# A nanobody against a cytochrome c

How can a protein hold on to a surface where small greasy side chains lie among polar groups, loop backbone and charges of both signs? Burying the first gains little if it strands the others without partners. That was the problem posed by this site on cytochrome C from candidate division NC10. All structures and verdicts on binding here were computed, not measured.

Target sequence: MTREEMGKILTNPVPVSQQSIENGRRLFEIYCALCHGTNAKGMGPVAVKFVPPPDLTLPFFAQKSDGYIYGTIRNGGPIMPAHGTVLAPKERWDIVNFLRSLQTQ

Starting nanobody: QVQLQESGGGLVQAGGSLRLSCAASGRSFSDYPMGWFRQAPGKEREFVAAISSSGGKTYDADSVKGRFAISRDNAKNTVYLQMNSLKPEDTAVYYCAASLLKRIYPRERYYSYWGQGTQVTVSS

Numbering runs sequentially along each chain, without an antibody scheme. Mutations were always in the binder, and each trial was made on the template, the best design up to that point.

## Trial 1: L101R+Y105F

In the binder's CDR3 loop, L101 rested against target V16, R100 and S101, while Y105 grazed target A62, R100 and Q103. Computed binding went down sharply. No reliable pose emerged, perhaps because arginine brought positive charge beside target R100, though the lost tyrosine hydroxyl may also have mattered.

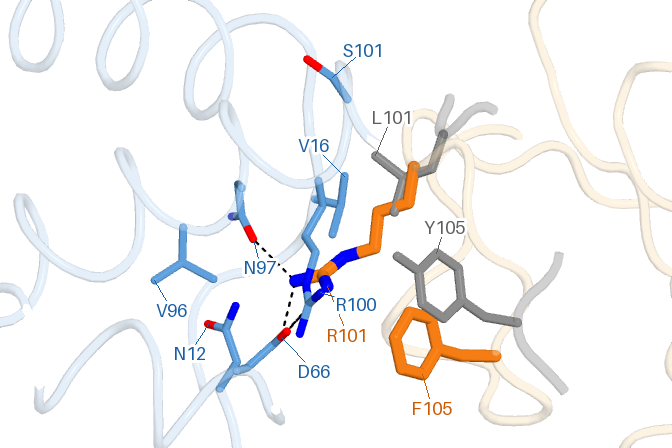
L101R+Y105F near target V16, R100 and S101, with old side chains gray, new ones orange and target residues blue. Each close-up shows one of several predicted models, with close polar atoms joined by dashes; a bond that most other predictions lack is treated as absent in the text.

## Trial 2: R103Y+Y110F

Also in CDR3, R103 lay against target A62, T104 and Q105 and hydrogen-bonded to the T104 backbone. Binder Y110 touched and hydrogen-bonded to target D66. The pair sent computed binding far down, leaving no dependable pose. Phenylalanine cannot donate to a carboxylate, and tyrosine probably could not replace arginine's backbone bond.

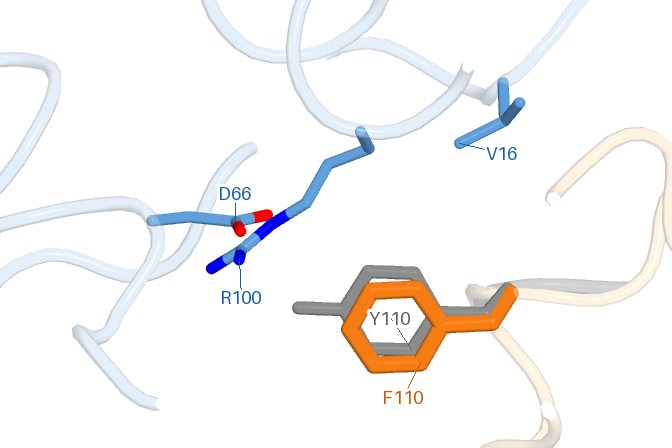
Y110F laid onto the earlier pose, near target V16, D66 and R100.

## Trial 3: R103K+I104V

This trial changed R103 again, along with I104, whose backbone bonded to target Q105. Computed binding went down. Lysine still touched Q105 but bonded to the backbone of target A62 instead of T104, and valine only brushed Q105. Keeping the charge and hydrophobic character was apparently not enough.

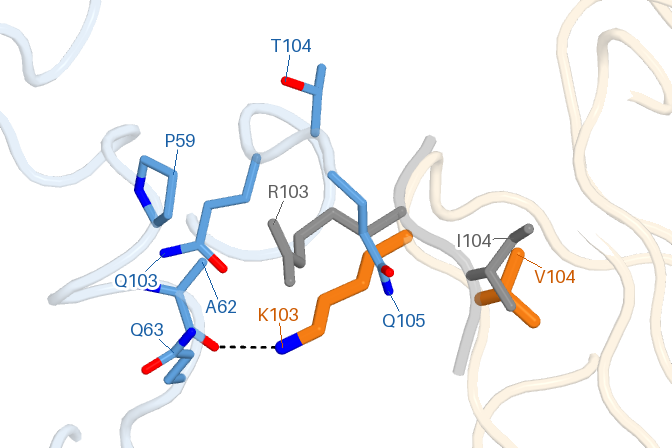
R103K+I104V near target A62, T104 and Q105.

## Trial 4: K57L+L100T

K57, in CDR2, skimmed target Q105, while CDR3's L100 nestled against target V16, S17, Q18 and I21. A large drop in computed binding followed, with no trustworthy pose. Threonine was plausibly too short and polar for leucine's patch, although K57L was not tested alone.

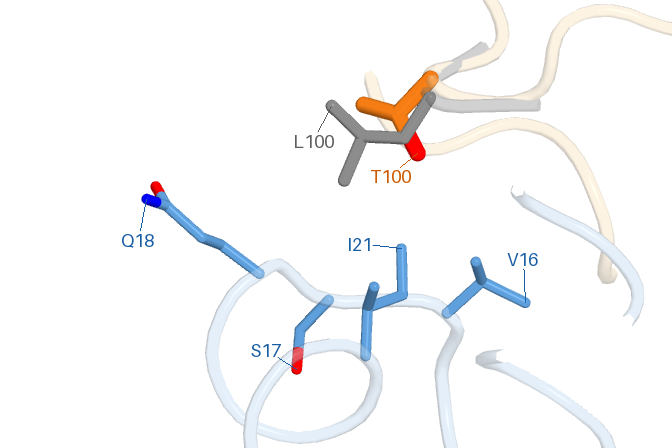
L100T near target V16, S17, Q18 and I21.

## Trial 5: R103Q+Y110L

The binder residues that bonded to target T104 and D66 received new replacements. Computed binding went down steeply, and the pose became uncertain. Glutamine lacks arginine's reach and leucine offers an aspartate no partner, so either could have been responsible.

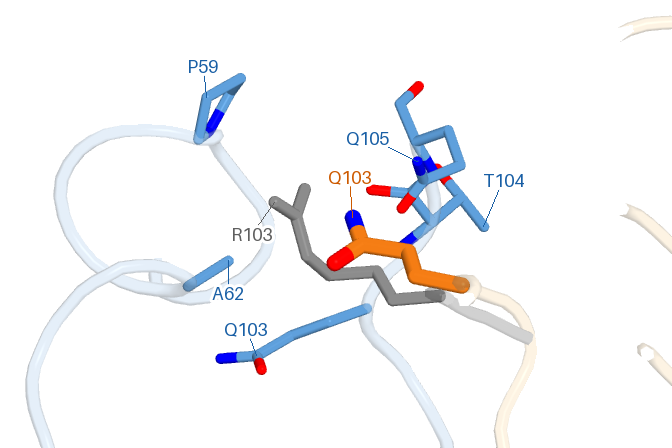
R103Q laid onto the earlier pose, near target A62, T104 and Q105.

## Trial 6: R27A+R103T

R27, in CDR1, had no lasting target contact, whereas R103 held the target's C-terminal end. Computed binding fell a long way, with no credible pose. Suspicion rested mainly on the short threonine, since only that mutation removed established contacts.

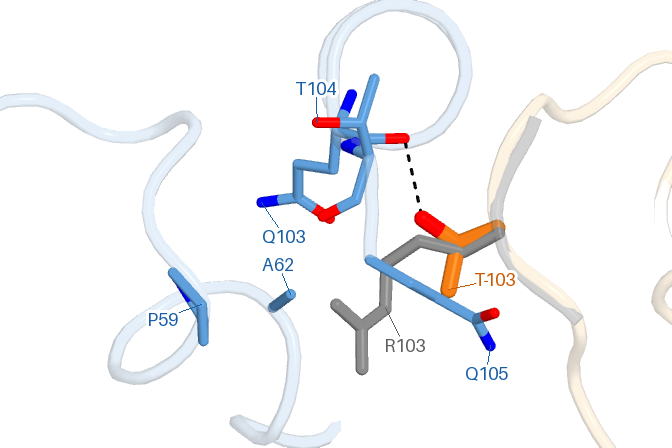
R103T near target A62, T104 and Q105.

## Trial 7: L100S+Y113F

L100 covered the patch around target V16 and I21, and Y113, late in CDR3, just reached target Q18. Down went computed binding, by a wide margin. No pose was reliable. Serine probably left the patch uncovered, but the tyrosine's hydroxyl could have counted too.

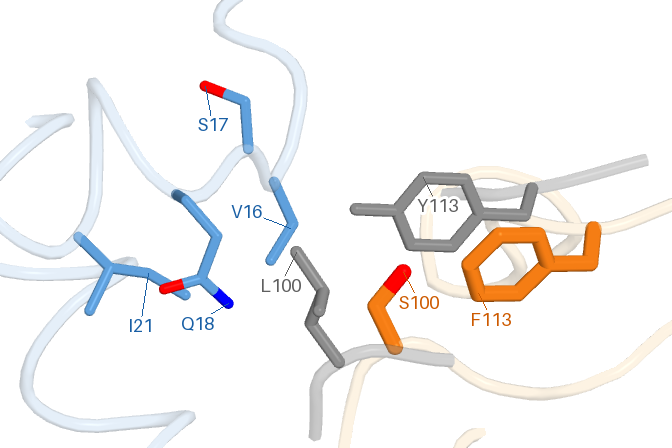
L100S+Y113F near target V16, Q18 and I21.

## Trial 8: Y105K+R109H

Y105 lay at the interface's edge. CDR3's R109 touched target N12, bonded to the backbones of N12 and V14, and formed a salt bridge with target D66. Computed binding went down, and the starting design remained the template. Histidine kept N12 contact, hydrogen-bonded to D66 and paired its backbone with target V16. Lysine, however, sat near target R100, and that repulsion may have outweighed any benefit.

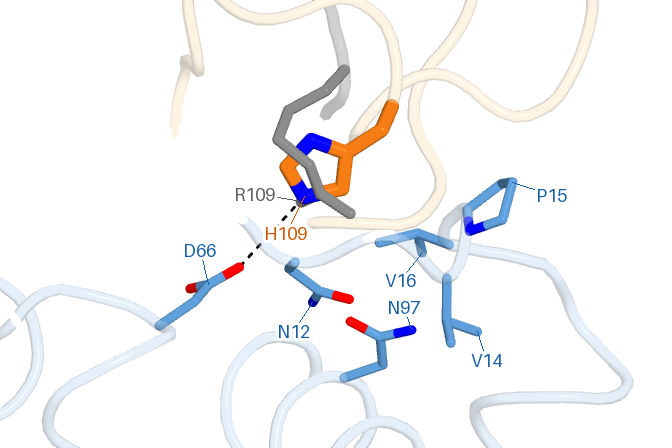
R109H near target N12, V16 and D66.

## Trial 9: R109V+Y110K

Both of these binder residues had engaged target D66, arginine by a salt bridge and tyrosine by a hydrogen bond. Computed binding went up substantially, and both mutations entered the template.

Valine settled against target V14 and P15 and made a backbone-to-backbone hydrogen bond with V16. Lysine took over the D66 salt bridge, despite lying near target R100. The likely advantage was a division of labor: a compact, nonpolar residue fitted the target's loop while its neighbor served the acid. Neither mutation could be credited alone.

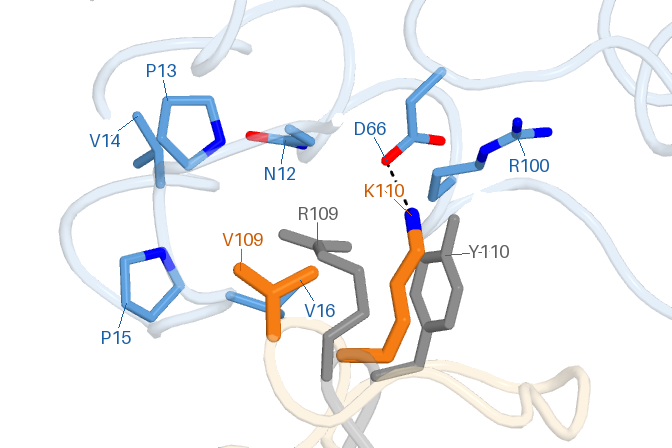
R109V+Y110K near target V14, P15, V16, D66 and R100.

## Trial 10: L101E+I104Q

L101 still lay against target V16, R100 and S101, and I104 now only grazed target Q105. The result was a steep fall in computed binding and no convincing pose. Glutamate might have seemed a partner for R100, but with both charges at binder position 101 accompanying losses, nonpolar contact looked more important. Glutamine's share was unknown.

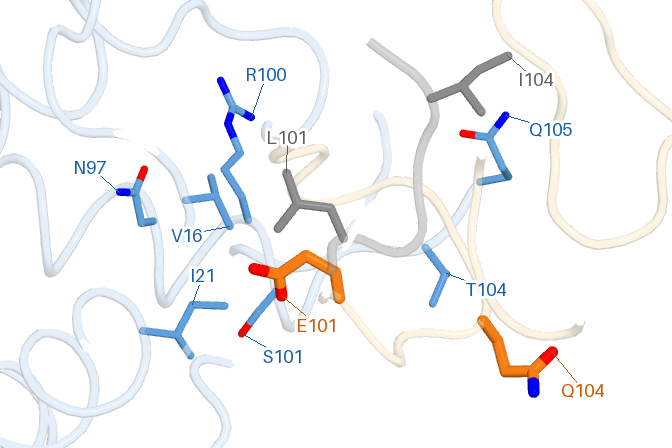
L101E+I104Q laid onto the earlier pose, near target V16, R100 and Q105.

## Trial 11: V109R+K110R

V109 fitted against target V14 and P15, and K110 paired with target D66. With arginine at both, computed binding went down. Each formed a salt bridge to D66, and R109 regained its bond to the target N12 backbone, but valine's packing and the V16 backbone bond disappeared. A second charge on one aspartate seemed poor compensation.

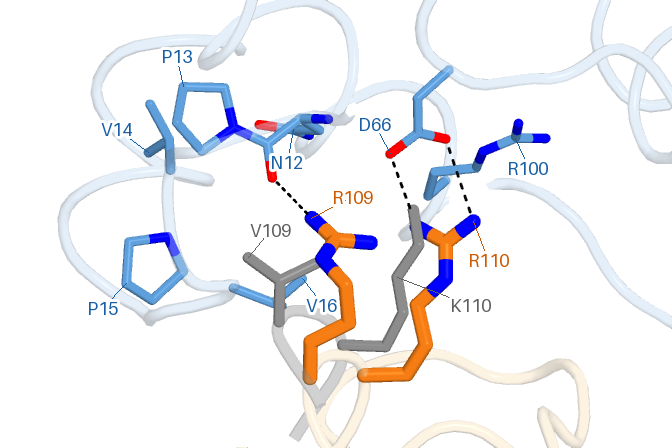
V109R+K110R near target N12, V14, P15 and D66.

## Trial 12: Y105H+Y113F

Both tyrosines were peripheral, Y105 brushing target R100 and Q103, and Y113 target Q18. Computed binding went down heavily. Neither replacement kept a steady contact, and binder K57 lost the packing it had gained against target Q105. Such light contacts hardly explained the loss; perhaps the tyrosines helped shape CDR3.

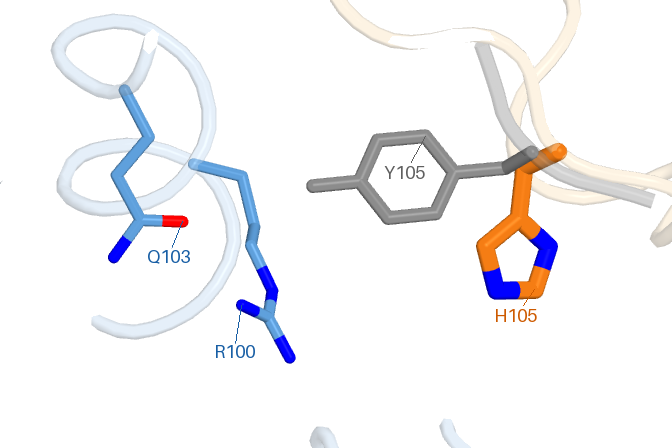
Y105H near target R100 and Q103.

## Trial 13: K110L+S112R

K110 supplied the salt bridge to target D66, and CDR3's S112 hydrogen-bonded to the target V16 backbone. Computed binding suffered a large drop, and no pose was dependable. Leucine could not pair with the acid, and arginine was probably too bulky for serine's place.

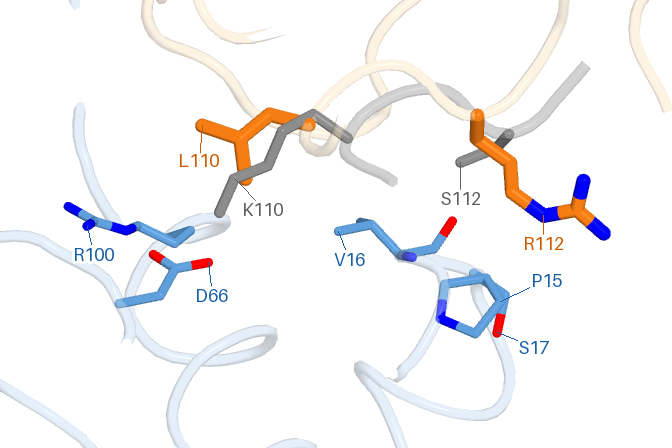
K110L+S112R near target V16, D66 and R100.

## Trial 14: K57Y+S112T

In the template, K57 leaned on target Q105 and S112 bonded to the target V16 backbone. Computed binding went up, and both mutations were carried forward. Tyrosine and threonine kept those same contacts, so no new interaction explained the gain. The ring may have offered a broader surface, or the branched threonine may have steadied the loop.

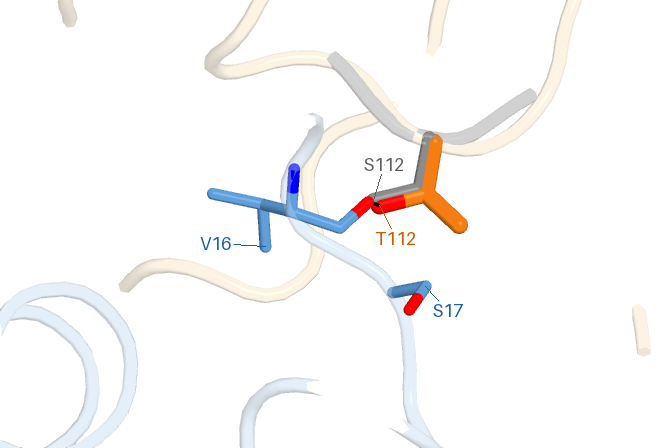
S112T near target V16 and S17.

## Trial 15: L100R+L101F

These adjacent leucines both touched target V16, with L100 extending to target I21 and L101 to target R100 and S101. Replacing them drove computed binding far down and left the pose unresolved. Arginine probably suited the nonpolar patch poorly, and a rigid ring may not have fitted where leucine had.

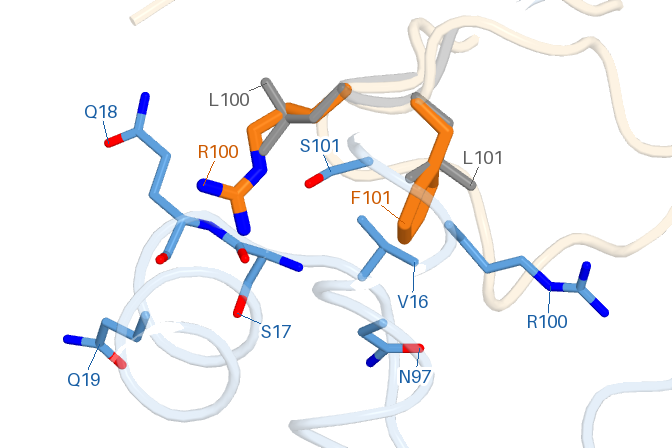
L100R+L101F laid onto the earlier pose, near target V16, Q18 and R100.

## Trial 16: T112S+Y113P

T112 bonded to the target V16 backbone, and Y113 lightly touched target Q18. Computed binding went down markedly, without a reliable pose. Serine had served in earlier templates, so proline was the likelier cause, since it restricts the backbone and removes an amide hydrogen.

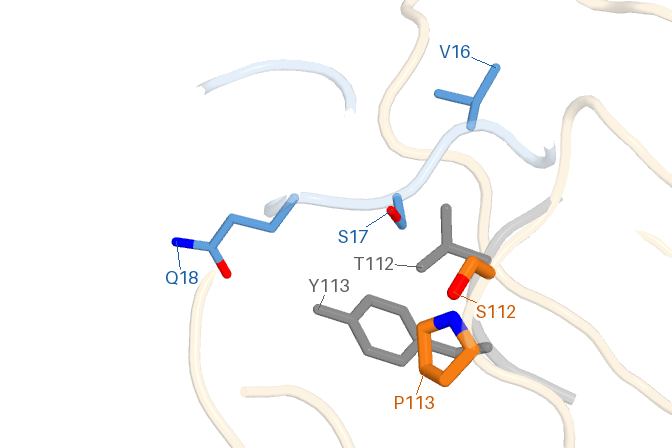
T112S+Y113P near target V16, S17 and Q18.

## What the target wanted

The best design came from trial 14 and carried K57Y+R109V+Y110K+S112T. Its interface was confidently predicted, and its computed binding stood far above the start.

Final sequence: QVQLQESGGGLVQAGGSLRLSCAASGRSFSDYPMGWFRQAPGKEREFVAAISSSGGYTYDADSVKGRFAISRDNAKNTVYLQMNSLKPEDTAVYYCAASLLKRIYPREVKYTYWGQGTQVTVSS

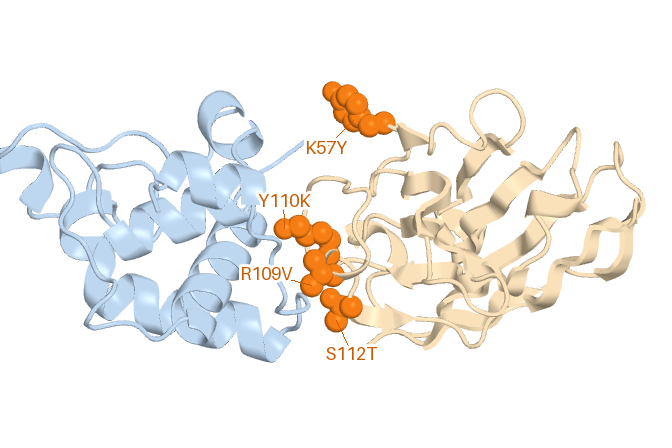
The whole final complex, with the target pale blue, the binder pale orange and side chains differing from the start as orange spheres.

The predictions favored a CDR3 gathered around target V16: leucines at binder positions 100 and 101 for packing, a compact valine at 109 against target V14 and P15, and a small hydroxyl side chain at 112 for the V16 backbone. They favored lysine at 110 to pair with target D66. The target's C-terminal end was held by binder K102, the long R103, the I104 backbone and Y57 from CDR2.

The predictions argued against polar or charged replacements for the leucines, a nonpolar residue at 110, and any tested substitute for R103. Changes to the lightly touching Y105 and Y113 also always accompanied losses. Because every trial paired mutations, these preferences remained inferences about individual positions.